Student: The binder covers a patch of the flagellar assembly factor FliW, from Bacillales, where loops rich in acidic residues lie beside hydrophobic side chains and short helices.

The target sequence is: MNIETKYQGTINIHTENILTFSQGIPAFEDEKQFILLPFDEGTPFFVLQSIKSVNVAFIMMNPFEVVPNYEVKLPDATIEQLEIEKQEDVATFVVLTVKDPFEETTANLQGPIIINANKKKGKQLLLSDTDYQTKHQIFKQAAVTAKEGK

The starting 86-residue minibinder is: DLVTVEVLDGGNIFKITEAESIYYLKLERYKDYADIVLETGEGEVLFRKLYDRSKVSEKRLRELHENLLRAFMKLEARGIIAKANQ

Computed backbone of the complex, before any changes:
């Protein structure tokens, strides 16, 4: 099928790749279907694009590229909702807010997007009881972790 | 608003200029590994990805270098668009 996208124009997608977000995403609860679009092959950047609404799209990345020790404990309710059976089912992404200058770009580490790639289900999980920030500057942390990487 | 790219060092460095901001996207080769590094004009490393040269061909390294250039240019362009719409 063909869809309109915010950043990539009109594209043809396979309907078997459509992800169901049964509760939508916070502030976007009416958006139930998304497609995960990579920027370029071999890069850690993605767009989560609403099927219904061209202007609802989230720039995301693999958080482990910039926070190697990033950790998400999935609540039992989330495991059930997303039909997660094993750890390999889970893909984790964090939403970026691109800044000017670019080096001030932030990631929402408190609200990861969790996707079961096999069942094509996803949600935004709001972490509690963590020190993770909603506006984590992804480029400033790399120097500290590199010191510990003997 | 204009993002320009200058190709330097025989294609190993992309100089990305946006307004007053300058970035270098470098493909660097060492004995056992290579990296692709994004730096500010002042030399601050913003992004680094390492590649094992025994597992990743020279052709593949250049392909990844160009793919990362396109990805970072897309991020730069979207940052400008989002700011203008505030």
């Amino acid at each position: 099928m063909n869809i309109e996208t915010k950043y990539q124009g009109t594209i043809n997608i396979h309907t078997e790749n459509i992800l169901t977000f049964s509760q939508g995403i916070p502030a976007f609860e009416d958006e139930k279907q998304f497609i995960l679009l990579p920027f370029d092959e071999g890069t850690p950047f993605f767009v989560l694009q609403s099927i219904k609404s061209v202007n609802v799209a989230f720039i995301m990345m693999n958080p482990f590229e910039v926070v190697p020790n990033y950790e998400v404990k999935l609540p039992d309710a989330t495991i059930e909702q997303l039909e997660i059976e094993k750890q390999e089912d889970v893909a984790t992404f964090v939403v970026l807010t691109v800044k000017d200058p670019f080096e001030e770009t932030t990631a929402n580490l408190q609200g990861p997007i969790i996707i079961n790639a096999n069942k094509k289900k996803g949600k935004q999980l709001l972490l509690s009881d963590t020190d993770y920030q909603t506006k984590h500057q992804i480029f400033k942390q790399a120097a500290v972790t590199a010191k510990e990487g003997k | 608003d204009l993002v320009t790219v200058e190709v330097l060092d025989g294609g190993n460095i992309f100089k990305i200029t946006e307004a007053e901001s300058i970035y270098y996207l470098k493909l660097e080769r060492y004995k056992d590994y290579a990296d692709i590094v994004l730096e500010t004009g002042e030399g601050e490393v913003l992004f680094r990805k390492l590649y094992d040269r025994s597992k990743v061909s020279e052709k593949r390294l250049r392909e990844l270098h160009e793919n990362l250039l396109r990805a970072f240019m897309k991020l730069e362009a979207r940052g400008i668009i989002a700011k203008a719409n505030q």

How should I read the comparisons between its mutants?

Tutor: Every structure and binding effect here is computed, and none is measured. Each mutant is built on the current lead, the best design so far, and compared with it.

Student: What does A71K do in the binder's helix?

Tutor: It is expected to reduce affinity. Ala71 rests against target Phe39 and Thr43, and with lysine the binder cannot be placed reliably. A long, charged side chain probably lacks room here.

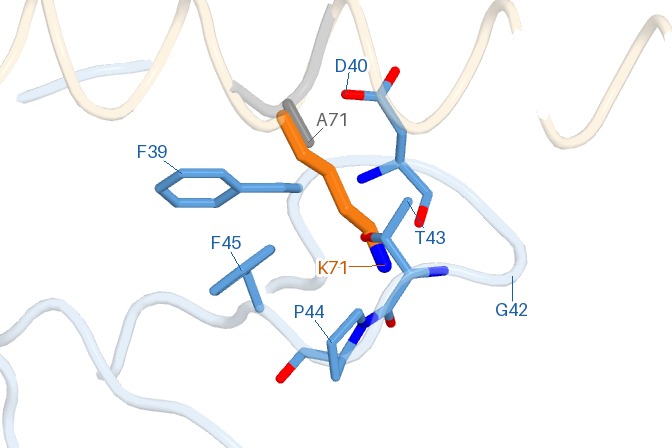
A71K overlaid on the starting pose near target Phe39 and Thr43, with the old side chain gray, the new orange and target residues blue. Only one of the repeated predictions is pictured each time, with dashes for its possible hydrogen bonds; the text follows the consensus of the predictions, so the two can differ.

Student: And R78I, further along the helix?

Tutor: This substitution is expected to enhance affinity greatly, and the mutant becomes the current lead. Arg78 only grazes target Tyr7, whereas isoleucine nestles against Tyr7, Phe39, Ile59 and Val98. That hydrophobic cluster probably suits a branched hydrocarbon better than a charge. The binder also shifts, gaining and losing contacts elsewhere.

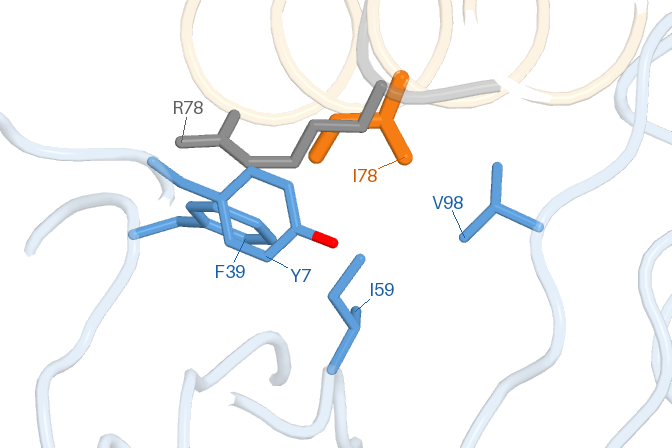
R78I with target Tyr7, Phe39, Ile59 and Val98.

Student: What about R60H, also helical?

Tutor: A large reduction in affinity is expected. Arg60 forms a salt bridge with target Glu41, while histidine finds no lasting partner. Shorter and mostly neutral, it is presumably unable to replace that charge pair.

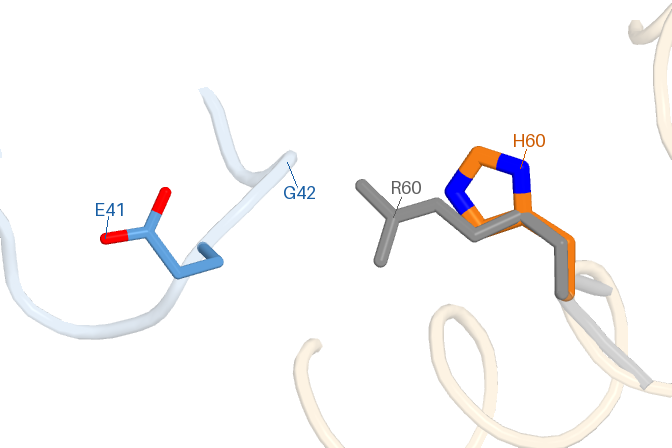
R60H beside target Glu41 and Gly42.

Student: Suppose the helix takes R70K, K74H and L75W together?

Tutor: That is expected to reduce affinity sharply. In the lead, Arg70 and Lys74 pair with target Asp40, and Lys74 also lies against target Phe39 and hydrogen-bonds to its backbone. Binder Leu75 sits among target Phe39, Phe45, Val98 and Phe102. The mutant has no dependable pose, and the blame cannot be divided.

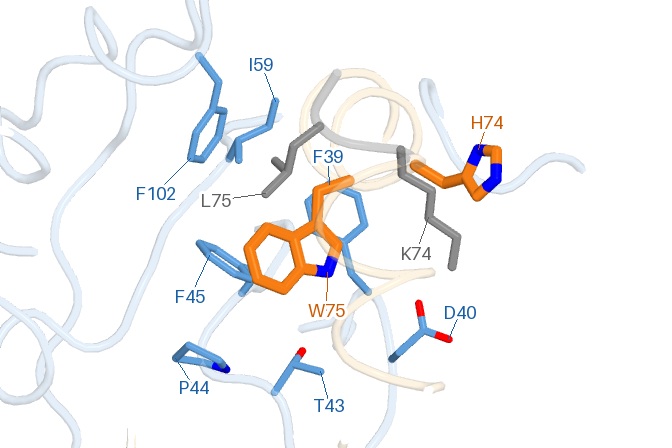
L75W and K74H overlaid on the lead's pose, near target Phe39, Asp40, Phe45 and Phe102.

Student: And L75Y alone?

Tutor: It too is expected to reduce affinity greatly. Leucine's hydrophobic contacts give way to an uncertain binding arrangement. I infer that the site is too tight for a big aromatic ring, which would also fit the tryptophan mutant.

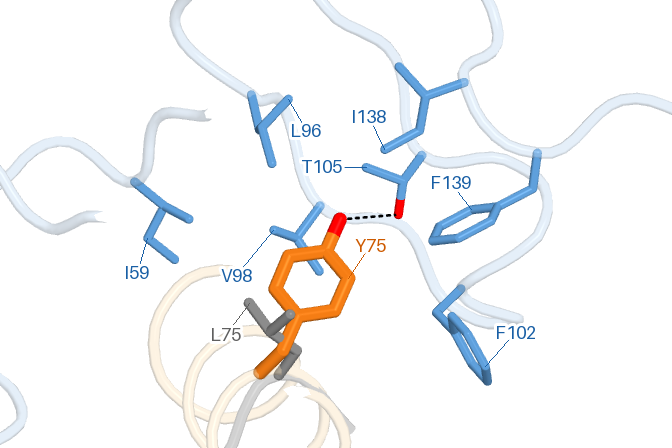
L75Y with target Ile59, Val98, Phe102 and Phe139.

Student: What happens next door with E76M?

Tutor: Enhanced affinity is expected, so Met76 joins Ile78 in the current lead. Glu76 sits near the negative charge of target Asp100, whereas methionine lies against target Phe102. The substitution plausibly trades repulsion for nonpolar packing. Binder Phe72 also regains contact with target Phe45, lost in the earlier shift.

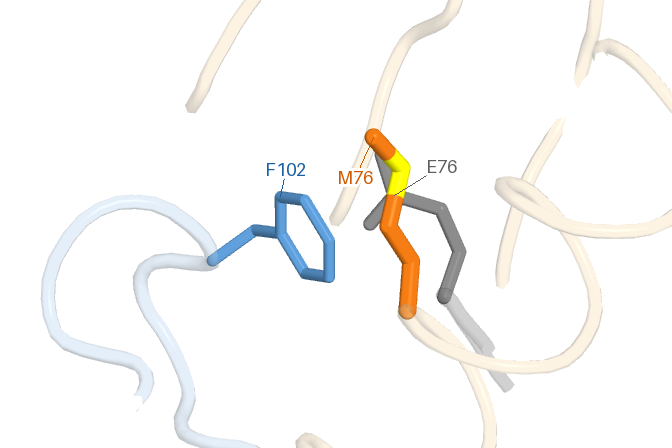
E76M beside target Phe102.

Student: How does Y23N, in the third strand, fare?

Tutor: It is expected to reduce affinity severely. Tyr23 leans on target Phe102 and Glu103, hydrogen-bonding to the former's backbone and to the latter. With asparagine, no trustworthy pose emerges. It can form hydrogen bonds, but probably lacks the necessary reach and ring surface.

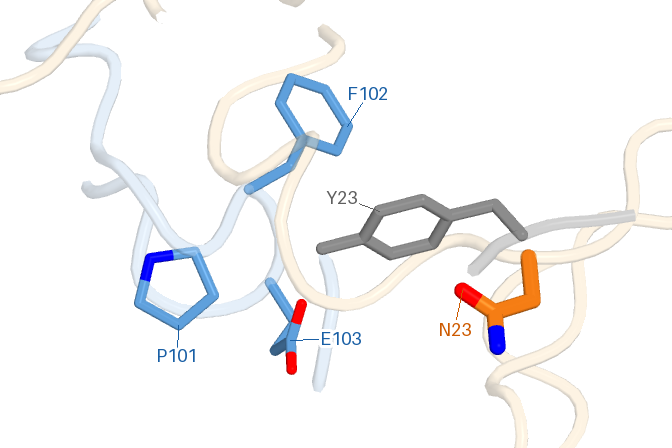
Y23N overlaid on the lead's pose, near target Pro101, Phe102 and Glu103.

Student: And L50W, in the fifth strand?

Tutor: Predicted affinity stays about level, so the lead stands. Leu50 skims target Ala146, and tryptophan reaches target Lys150. Extra contact with the very end of the target chain seems to be worth little.

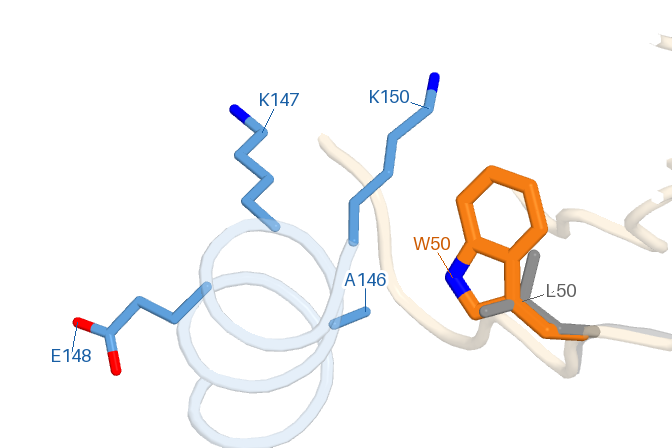
L50W near target Ala146, Lys147, Glu148 and Lys150.

Student: What about combining E18A, L50R and L68H?

Tutor: Together they are expected to enhance affinity, and all three enter the current lead. In the second strand, Glu18 lies near target Asp100, which alanine hardly touches. Binder Arg50 meets target Lys150 despite their like charges, and helical His68 keeps leucine's contact with target Thr43. Relief of repulsion at position 18 is plausible, but no mutant isolates it.

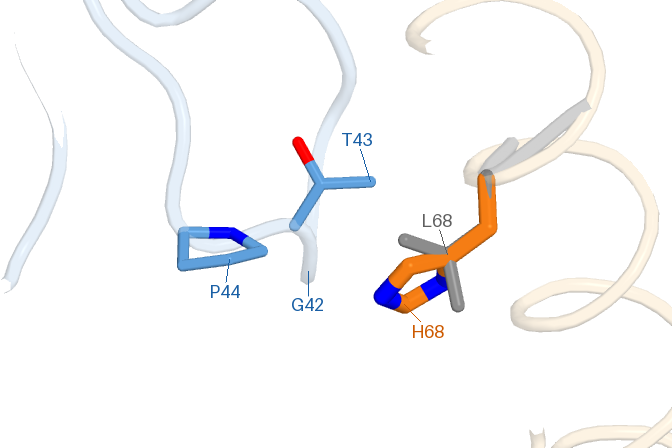
L68H with target Gly42, Thr43 and Pro44.

Student: What does V45I do in its loop?

Tutor: It is expected to leave affinity much the same, so valine stays. Both side chains touch target Ala143, and the extra carbon finds no new partner.

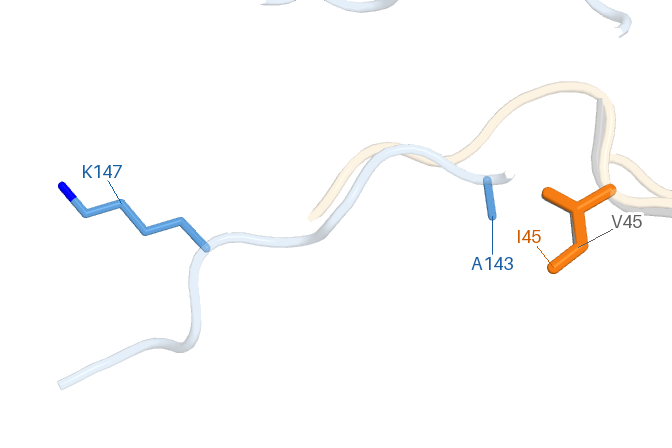
V45I near target Ala143 and Lys147.

Student: Back on the helix, how about R70H?

Tutor: Little change in affinity is expected, and the lead is kept. Arg70 bridges to target Asp40 in earlier designs, but in this lead it only brushes that residue, as does histidine. There is apparently little to lose.

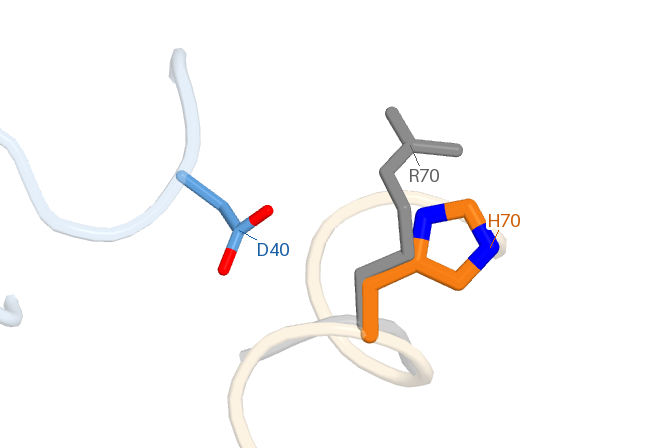
R70H beside target Asp40.

Student: And R50D with M76L and G79R?

Tutor: The combination is expected to reduce affinity greatly. Asp50 swaps arginine's contact with target Lys150 for a salt bridge to Lys147, and Leu76 still meets target Phe102. Helical Arg79 presses on target Val98, Lys99 and Asp100, which glycine scarcely reaches. However, binder Leu75, Ile78 and Ile80 lose target Val98, Phe39 and Asp100, respectively. Disturbed helix packing may outweigh the gains, though no single substitution can be blamed.

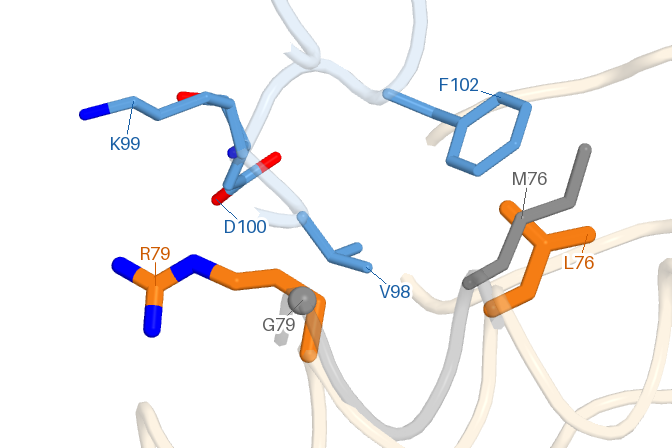
G79R and M76L with target Val98, Lys99, Asp100 and Phe102.

Student: What about M76F by itself?

Tutor: Affinity is expected to hold steady, and methionine remains. Both residues lie against target Phe102, suggesting that this position accepts more than one hydrophobic shape.

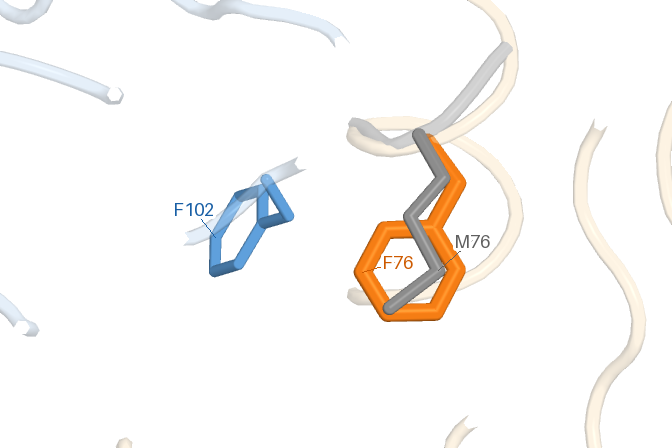
M76F beside target Phe102.

Student: And F47Y, in the fifth strand?

Tutor: No clear change in affinity is predicted, so phenylalanine stays. Phe47 contacts target Pro44 and Val66, while tyrosine retains only Pro44. The Val66 contact comes and goes between mutants and seems dispensable.

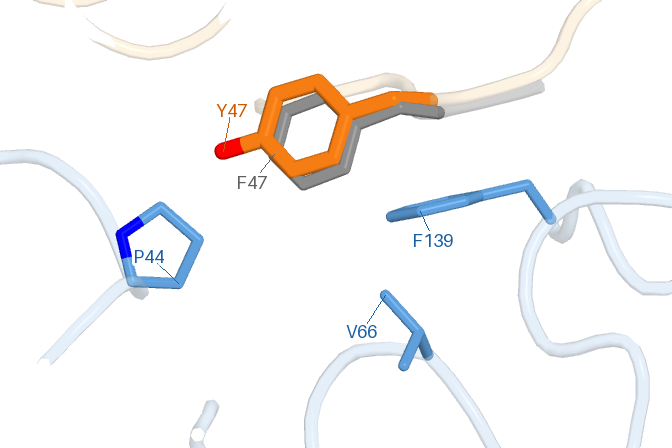
F47Y with target Pro44, Val66 and Phe139.

Student: How does the neighbouring R48M compare?

Tutor: Expected affinity is about equal, leaving the lead as it is. Arginine and methionine both rest on target Ala146, so that contact probably needs no charge.

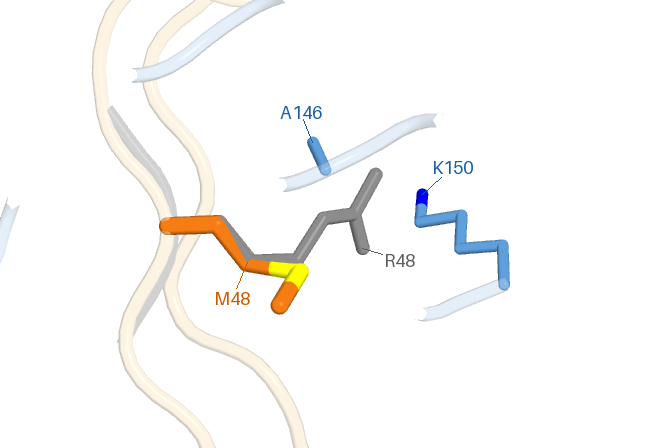
R48M near target Ala146 and Lys150.

Student: What if Y23N comes with K49I and K83L?

Tutor: This mutant is expected to reduce affinity steeply. Asn23 loses tyrosine's hold on target Phe102 and Glu103. In the fifth strand, Ile49 still touches target Glu65 but gives up lysine's salt bridge, while helical Leu83 preserves contact with target Asp100. Given its effect alone, Y23N could be enough to explain the loss.

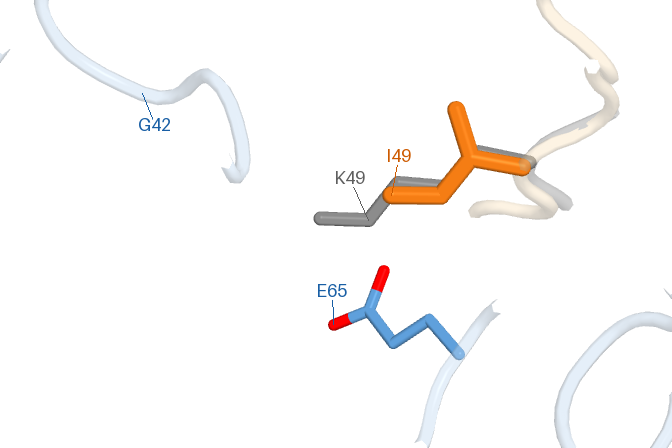
K49I with target Gly42 and Glu65.

Student: And the loop substitution A19K?

Tutor: It is expected to make little difference to affinity and is not kept. Alanine and lysine alike only graze target Asp100, so the added positive charge forms no salt bridge.

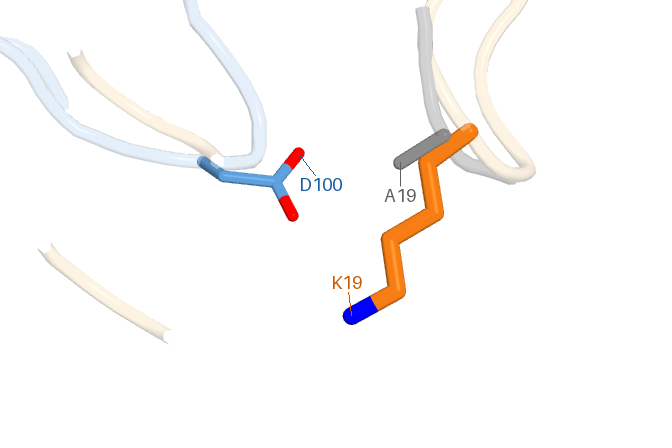
A19K near target Asp100.

Student: What do Y23E, H68R and G79N do together?

Tutor: Greatly reduced affinity is expected. Glu23 still touches target Phe102, but loses tyrosine's hydrogen bonds and brings negative charge near target Glu103. Arg68 exchanges histidine's contact with target Thr43 for a salt bridge to Glu65, and Asn79 settles against target Val98 and Lys99. Losing Tyr23 is a likely cause, consistent with Y23N, although the effects are not separated.

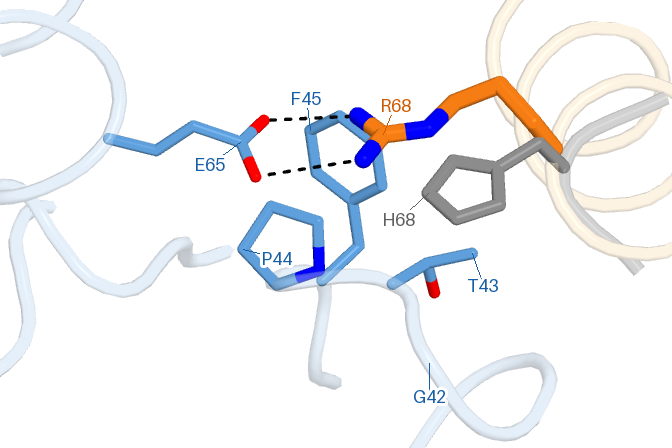
H68R with target Gly42, Thr43, Pro44, Phe45 and Glu65.

Student: Which design comes out best overall?

Tutor: The one carrying E18A, L50R, L68H, E76M and R78I. Together these are expected to enhance affinity greatly over the start, and the interface is predicted with confidence.

Its sequence is: DLVTVEVLDGGNIFKITAAESIYYLKLERYKDYADIVLETGEGEVLFRKRYDRSKVSEKRLRELHENHLRAFMKLMAIGIIAKANQ

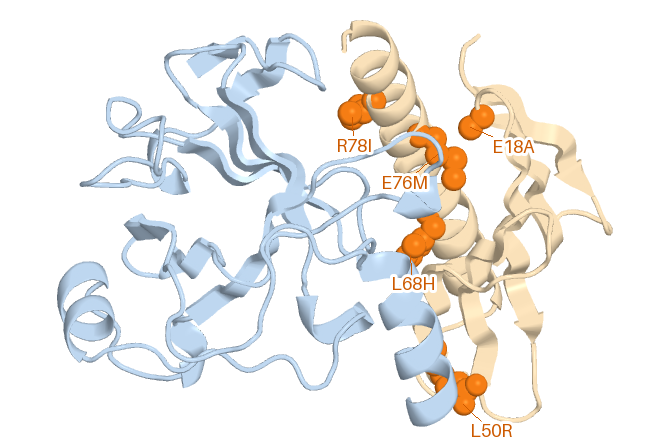
The whole final complex, with the target pale blue, the binder pale orange and side chains that differ from the start as orange spheres.

Student: So what does this target want from a binder?

Tutor: The predictions favor a hydrophobic helix face of well-matched sizes. That means a small Ala71 against target Phe39 and Thr43, an aliphatic Leu75 among the target's phenylalanines, and Ile78 against target Tyr7, Phe39 and Ile59. Methionine or phenylalanine at binder position 76 covers target Phe102.

Around that core, they favor binder Tyr23, with its ring and hydrogen bonds at target Phe102 and Glu103, and binder Arg60 paired with target Glu41. Binder Lys49 and Lys74 also bridge to target Glu65 and Asp40, though neither is changed alone. Single substitutions at binder positions 19, 45, 47, 48, 50 and 70 matter little.

The predictions argue against lysine at 71, large aromatic rings at 75, and shortening Tyr23 or Arg60. They also suggest keeping acidic side chains away from target Asp100, and preserving the central contacts rather than trading them for a new salt bridge.